User: My target is dihydropteroate synthase from Anaerovibrio: MESHIITLSPLSSNDIEKELQSIQASARGIEIMKEKLIFRCFRITDVDTRAANILKQTMLSQGAEAAVSAGTVNLSASHTDVIIGATLHQLRNAVARLKEQPWGLEDIAHQIEKEYL

The starting nanobody is: EVQLVESGGGVVQPGGSLRLSCAASGFTLSDDIMYWYRQAAGIERELIAAIVTDDITLYVDSVKGRFTISRDNSENTMYLQMNSLRAEDTGLYYCARNGPKVGPDDDYGGPSLSWGQGTLVTVSS

Here is the predicted structure of the unmutated complex.
């Protein structure tokens, strides 16, 4: 019996809709899945550490991630850059939660929405 | 059903103290970021404190050092200890929750925060 050969092919986030079409996913399936498969990794500069703590916990609550500087949790630094790793679906949910939050989070939420959503 | 019930408001003199409570039901308080807001007459609600984890508490500058946010996870209750109260602290105090609304995958609609009814704090001589 011939063994089954499994091919692992990396995909670009830019190609996800085409790739879903190529496996003959339904139109409904593509609509649901595409934002769950498109991943973004980006930096936000000079975030108030109070805001960064809220941002990190908000991203974690969606199953995403936010990396912050060592002085963020204990507030020993006043500001940190933040690196976000999330799917578009996770970003959309996080943005909704951030729009009513202080210390620059409302502006950050709107900028994420404009750039990626 | 998610419910938040504030209590502990009252009338105090300047320099006095109050402890506010927020009893939560319908969710586990420690799973979510929790907030205290206040609203003076004719002004929009303002955030005053947040508890992100038991170890991470955040404050606006006007209350830092005077107010302490905390929670008791066994009682599903959040607190705000208010010391050195000033006339400008007068207002209606709300607790708020920032957490999941409906279902794990669909929550694009509606406000991001759940609110209680508020408890009135009056600081007057």
């Amino acid at each position: 019996m011939e063994s089954h050969i499994i091919t692992l092919s990396p995909l670009s986030s830019n190609d996800i809709e085409k790739e879903l079409q190529s496996i003959q996913a339904s139109a409904r399936g593509i609509e649901i899945m595409k934002e769950k498969l498109i991943f973004r990794c980006f930096r936000i500069t000079d975030v108030d550490t109070r805001a960064a703590n809220i941002l990190k916990q908000t991203m974690l609550s969606q199953g995403a991630e936010a990396a912050v500087s060592a002085g963020t949790v204990n507030l020993s630094a006043s500001h940190t850059d933040v690196i976000i790793g999330a799917t578009l679906h996770q970003l959309r949910n996080a943005v909704a939660r951030l729009k009513e939050q202080p210390w620059g989070l409302e502006d950050i939420a709107h900028q994420i929405e404009k750039e990626y959503l | 059903e998610v419910q938040l019930v504030e209590s502990g408001g009252g009338v105090v003199q300047p320099g006095g103290s109050l402890r506010l409570s927020c009893a939560a039901s319908g969710f586990t308080l420690s799973d979510d970021i929790m907030y205290w807001y206040r609203q003076a007459a004719g002004i929009e609600r303002e955030l005053i404190a947040a508890i992100v984890t038991d170890d991470i508490t955040l404050y606006v500058d006007s209350v830092k050092g005077r107010f302490t946010i905390s929670r008791d996870n066994s009682e599903n209750t959040m607190y705000l200890q208010m010391n050195s109260l000033r006339a400008e602290d007068t207002g209606l105090y709300y607790c708020a929750r920032n957490g999941p609304k409906v279902g794990p995958d669909d929550d694009y609609g509606g406000p991001s925060l759940s609110w209680g009814q508020g408890t009135l704090v009056t600081v007057s001589s």

Where do they meet?

Advisor: All structures and binding effects here are computed, not measured. Numbering runs sequentially along each chain, without an antibody scheme. The site is mostly helical. The binder's CDR1, CDR2 and framework cover target Arg50, Ile54, Gln57 and loop residues Leu75, Pro102 and Trp103, while CDR3 reaches target His89 and Arg97.

User: Should binder replacements isoleucine 33 to threonine and tyrosine 59 to phenylalanine, together, be avoided?

Advisor: Ile33 in CDR1 rests against target Ile54 and Gln57, and the backbone of Tyr59 in CDR2 hydrogen-bonds to target Arg50. Yes, predicted binding drops, so the start remains the working design. No reliable pose emerges. Polar threonine may cover Ile54 poorly, but neither replacement is isolated.

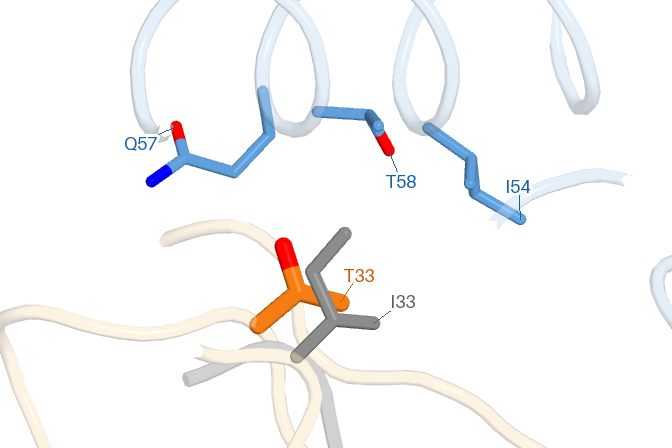
Isoleucine 33 to threonine, with the old side chain gray, the new orange, and target Ile54, Gln57 and Thr58 blue. In every panel, a dashed line is a polar contact in that particular model; the discussion ignores those that don't recur across predictions.

User: Would a mutant with glycine 99 to arginine and proline 100 to leucine beat the working design?

Advisor: Both original CDR3 residues only graze target Arg97. Most likely, yes, and both replacements carry forward. Leu100 lies against target Gln57, Thr58 and Ser61, with a backbone hydrogen bond to Gln62. Arg99's backbone bonds to target Arg97, and binder Leu113 gains contact with target Glu100. Leucine plausibly adds surface and frees a backbone that proline constrained, though the pair shares the credit.

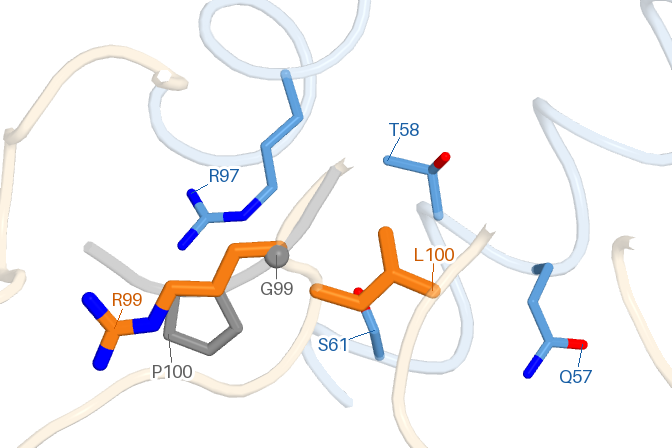
Glycine 99 to arginine and proline 100 to leucine by target Gln57, Thr58, Ser61 and Arg97, with the old binder overlaid on the new pose.

User: What consequence do isoleucine 33 to tryptophan, valine 102 to glutamate and aspartate 107 to tyrosine have?

Advisor: Ile33 covers target Ile54 and Gln57. In CDR3, Val102 skims target Gln62 and Arg97, and Asp107 has no steady partner. Predicted binding becomes much weaker, with no dependable pose. Tryptophan may be too bulky, but any of the three could contribute.

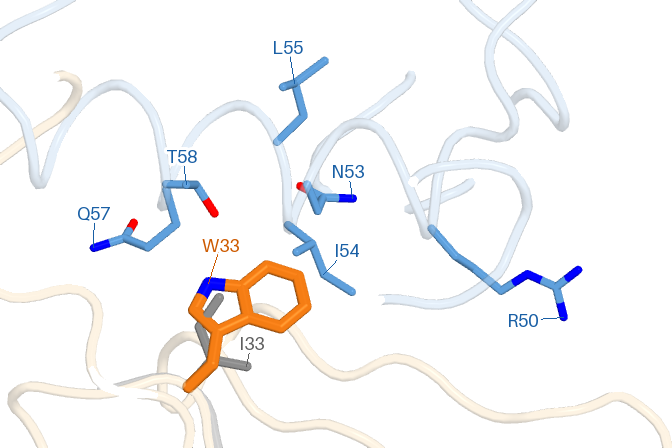
Isoleucine 33 to tryptophan, overlaid on the earlier pose near target Ile54 and Gln57.

User: Can you tell me whether aspartate 107 to methionine damages the interface?

Advisor: Asp107 lacks a lasting target contact. No, predicted binding holds, though the replacement isn't kept. Methionine finds no partner either, which may explain the tie, although binder Leu100 loses contact with target Gln57.

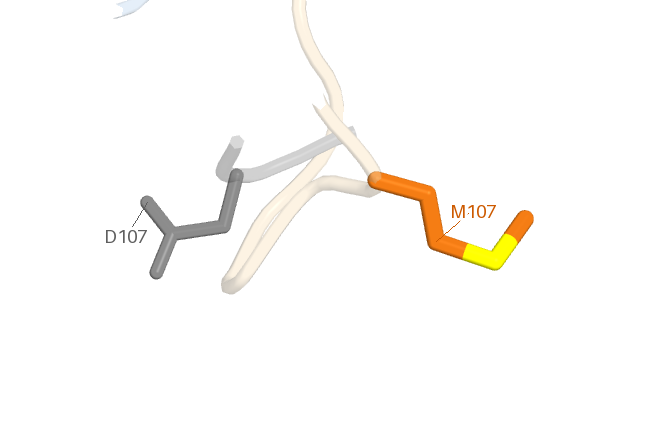
Aspartate 107 to methionine, with the old binder overlaid on the new pose and no target residue close enough to draw.

User: Should I avoid combining isoleucine 33 to tryptophan, leucine 100 to tyrosine and proline 111 to tyrosine?

Advisor: Ile33 and Leu100 sit along the target helix bearing Gln57, while Pro111 in CDR3 brushes target Glu100. Yes, predicted binding drops sharply. Three large aromatic side chains may crowd the interface, but there is no trustworthy pose to show it.

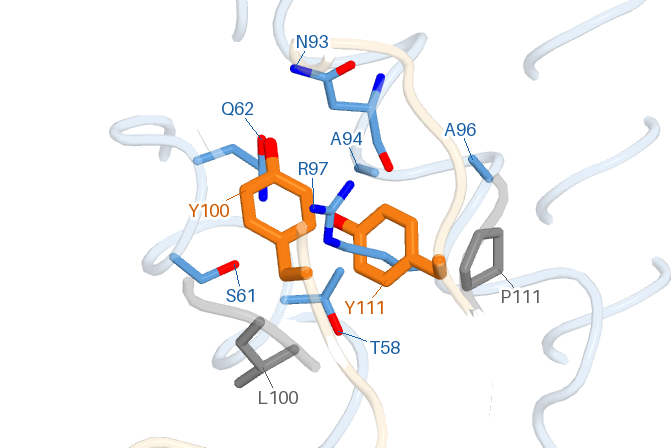
Leucine 100 and proline 111 to tyrosine, overlaid on the earlier pose near target Thr58, Ser61, Ala96 and Arg97.

User: Assuming glycine 110 to lysine were built, would it beat the working design?

Advisor: Gly110 in CDR3 just reaches target Ala96. Most likely, yes, and it carries forward. Lysine makes no steady contact itself, but binder Asp106 now meets target His89, and binder Asp107 forms a salt bridge with target Arg97. Replacing flexible glycine may help by settling the loop.

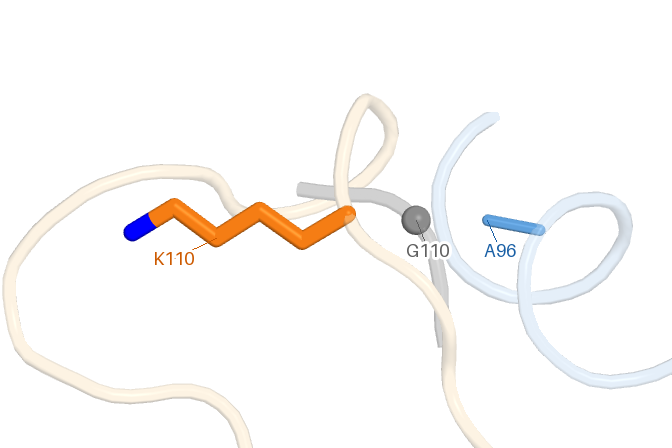
Glycine 110 to lysine beside target Ala96.

User: What does threonine 57 to glutamate do to binding?

Advisor: Thr57 in CDR2 grazes target Leu75. Predicted binding becomes weaker. Glutamate grazes the same residue. Binder Leu100 and Lys101 gain backbone hydrogen bonds, while binder Tyr108 leaves target Asn93. These shifts don't clearly explain the decline.

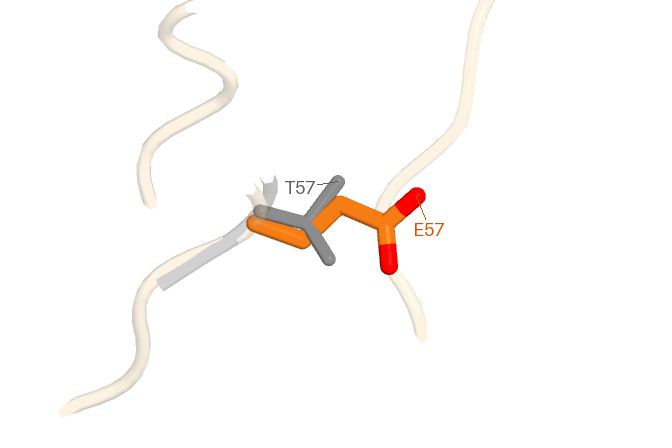
Threonine 57 to glutamate, with no target residue close enough to draw.

User: Do isoleucine 33 to glycine and threonine 53 to arginine damage the interface?

Advisor: Ile33 contacts target Ile54 and Gln57, and Thr53 in CDR2 skims that glutamine. Yes, predicted binding suffers greatly. Gly33 loses target Ile54, and Arg53 lies against target Gln57, Leu60 and the likewise positive Lys56. Binder Leu100 also loses target Thr58 and Gln62. Lost nonpolar packing and charge repulsion could both matter.

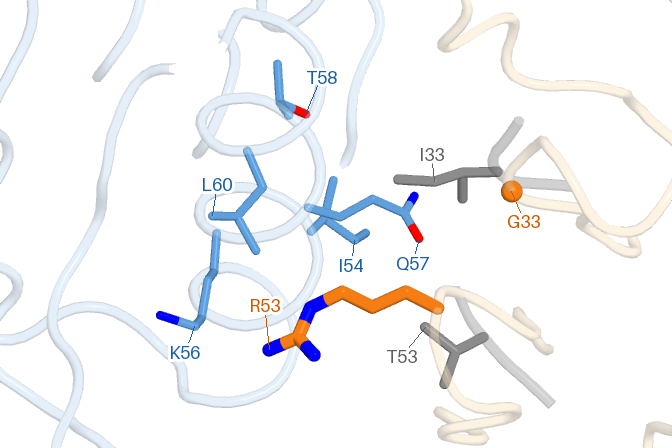
Isoleucine 33 to glycine and threonine 53 to arginine near target Ile54, Lys56, Gln57 and Leu60.

User: Should leucine 113 to isoleucine be avoided?

Advisor: Leu113 in CDR3 leans on target Glu100. Not necessarily; it's predicted to be neutral, and the working design stays. Isoleucine keeps the contact, presumably because it is similar in size and equally nonpolar.

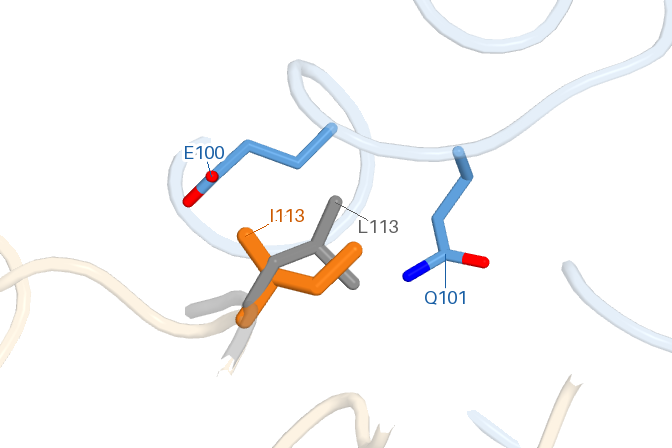
Leucine 113 to isoleucine beside target Glu100 and Gln101.

User: Would aspartate 106 to glutamate, tyrosine 108 to proline and leucine 113 to isoleucine together beat the working design?

Advisor: In CDR3, Asp106 hydrogen-bonds to target His89, Tyr108 rests on target Arg92 and Asn93, and Leu113 meets target Glu100. Most likely, yes, and all three carry forward. Glu106 takes over the salt bridge to target Arg97 from binder Asp107, Pro108 makes only glancing contacts, and Ile113 keeps its partner. Binder Ala50, Lys101 and Val102 engage target Trp103, Arg97 and Asn93 respectively, while binder Tyr35 loses its hydrogen bond to target Gln101. Since Ile113 alone is neutral, glutamate's reach and proline's stiffness are the likelier causes.

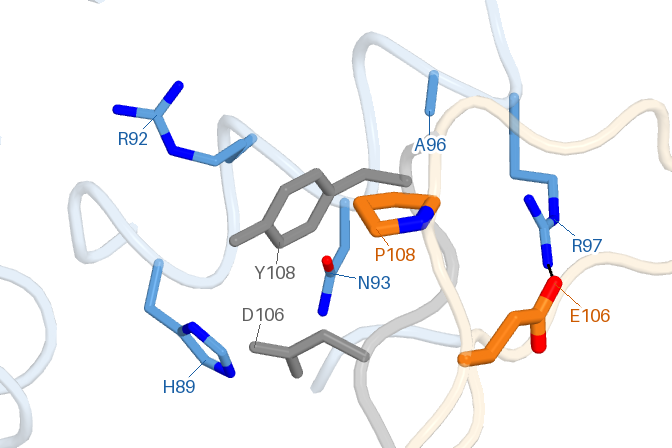
Aspartate 106 to glutamate and tyrosine 108 to proline near target His89, Arg92, Asn93 and Arg97.

User: What follows from leucine 58 to isoleucine, valine 102 to isoleucine and serine 112 to valine?

Advisor: Leu58 in CDR2 nestles among target Arg50, Ile54, Leu75 and Trp103. Val102 touches target Asn93, and Ser112 in CDR3 touches target Arg97 and hydrogen-bonds to Glu100. Predicted binding becomes much weaker. Ile58 loses target Ile54, Ile102 has no steady contact, and Val112 loses the bonds to target Glu100. Altered branching at 58 and the missing hydroxyl at 112 are both plausible causes.

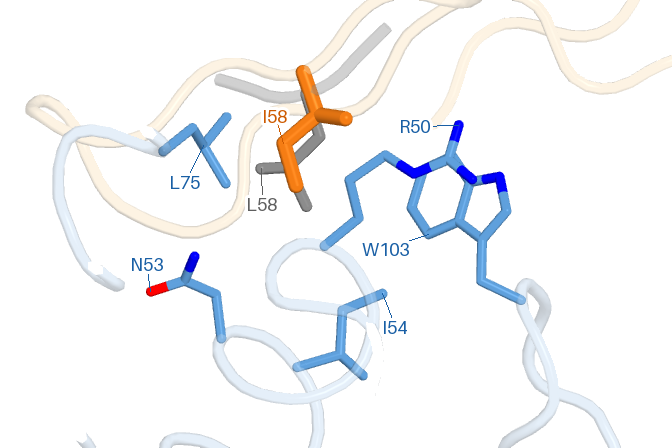
Leucine 58 to isoleucine among target Arg50, Ile54, Leu75 and Trp103.

User: Would leucine 58 to isoleucine, leucine 100 to phenylalanine and isoleucine 113 to threonine harm the interface?

Advisor: Leu58 occupies that same patch, Leu100 covers target Gln57, Thr58 and Ser61, and Ile113 touches target Glu100. Yes, binding is expected to suffer badly. Ile58 again loses target Ile54, and in both Ile58 mutants binder Tyr59 loses its bond to target Arg50. Phe100 keeps the packing but trades backbone bonds to target Gln62 and Arg97 for bonding to Ser61, while Thr113 hydrogen-bonds to target Glu100. The repetition casts suspicion on Ile58 without isolating it.

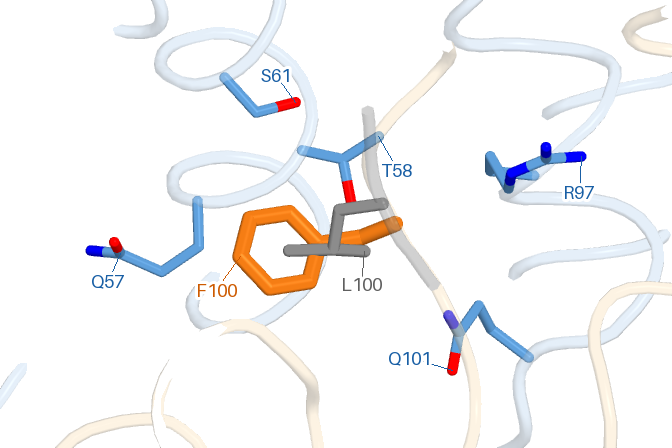
Leucine 100 to phenylalanine near target Gln57, Thr58, Ser61 and Arg97.

User: Should glutamate 106 to serine be avoided?

Advisor: Glu106 forms the salt bridge with target Arg97. Yes, predicted binding falls steeply. Serine has no steady partner, and binder Tyr35 and Ala50 lose target Pro102 and Trp103 despite new hydrogen bonds elsewhere. A short, uncharged side chain probably cannot hold the arginine.

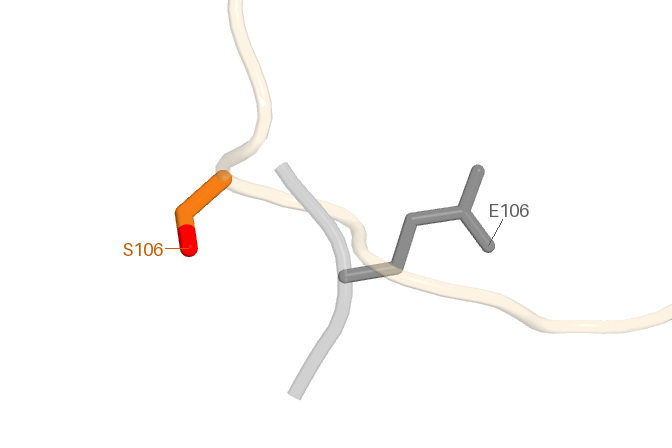
Glutamate 106 to serine, with the old binder overlaid on the new pose and no target residue close enough to draw.

User: If alanine 50 to arginine were built, would it beat the working design?

Advisor: Ala50 in CDR2 sits against target Trp103. Probably not; it is predicted to fall far short. No reliable pose results, but a long, charged side chain probably fits poorly where a methyl group meets the ring.

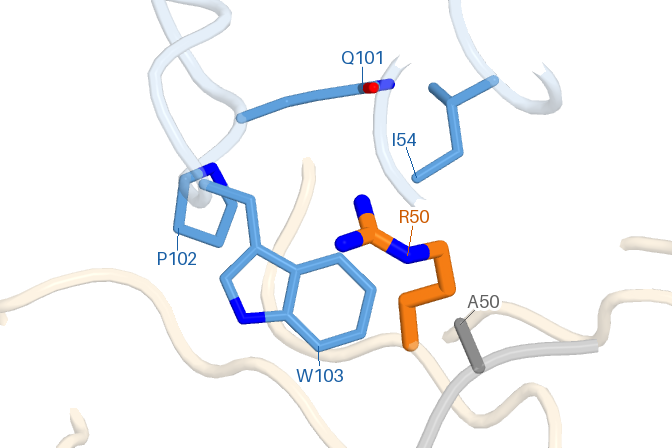
Alanine 50 to arginine near target Ile54, Gln101, Pro102 and Trp103.

User: What consequence do threonine 57 to tyrosine and proline 108 to tyrosine have?

Advisor: Thr57 brushes target Leu75, and Pro108 skims target Asn93, Ala96 and Arg97. Predicted binding becomes much weaker. Tyr57 still hardly touches, and Tyr108 meets target Arg92. Binder Val52 and Thr53 gain contacts, but binder Tyr35, Ala50 and Asn98 lose target Pro102, Trp103 and Gln101 respectively. Removing proline may reshape CDR3, though position 57 could contribute, since glutamate there also fares worse.

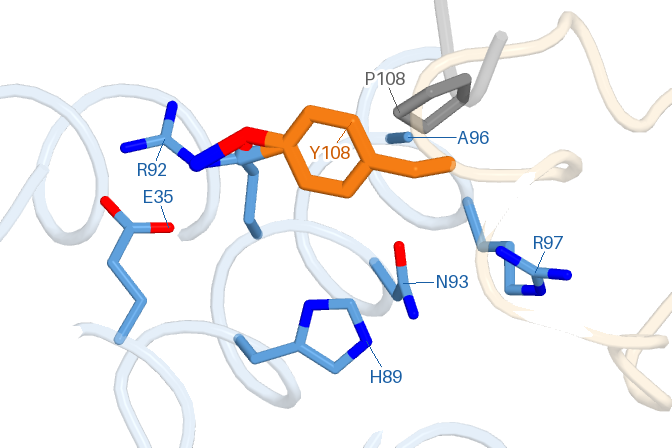
Proline 108 to tyrosine near target Arg92, Asn93, Ala96 and Arg97.

User: Which design is best overall?

Advisor: The working design with Arg99, Leu100, Glu106, Pro108, Lys110 and Ile113, all in CDR3. It has a confidently modelled interface and is predicted to bind far better than the start.

Its sequence is: EVQLVESGGGVVQPGGSLRLSCAASGFTLSDDIMYWYRQAAGIERELIAAIVTDDITLYVDSVKGRFTISRDNSENTMYLQMNSLRAEDTGLYYCARNRLKVGPDEDPGKPSISWGQGTLVTVSS

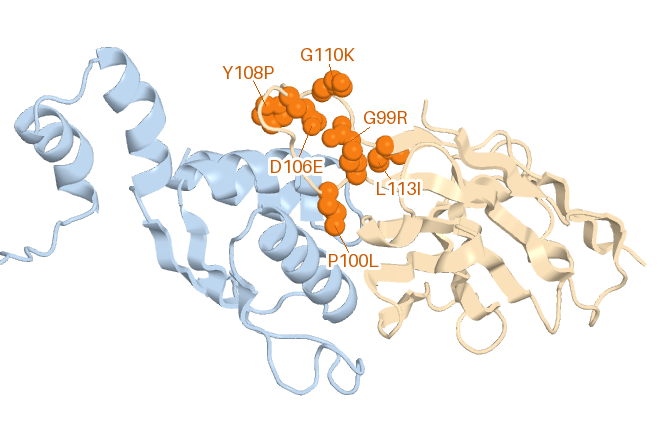
The final complex, with the target pale blue, the binder pale orange and side chains that differ from the start as orange spheres.

User: What does this target want from a binder?

Advisor: The predictions favor closely fitting nonpolar side chains over target Ile54, Leu75 and Trp103, supplied by binder Ile33, Leu58 and a small Ala50. In CDR3, they favor leucine at 100 along the target's Gln57 helix, glutamate at 106 for target Arg97, and serine at 112 to hydrogen-bond with target Glu100. Binder Pro108 and Lys110 may help through loop shape, and 113 accepts leucine or isoleucine.

Single replacements argue against arginine at binder position 50, glutamate at 57 and serine at 106. Combined replacements warn, less specifically, against resizing Ile33, changing Leu58's branching, aromatic rings at 100, and positive charge beside target Lys56.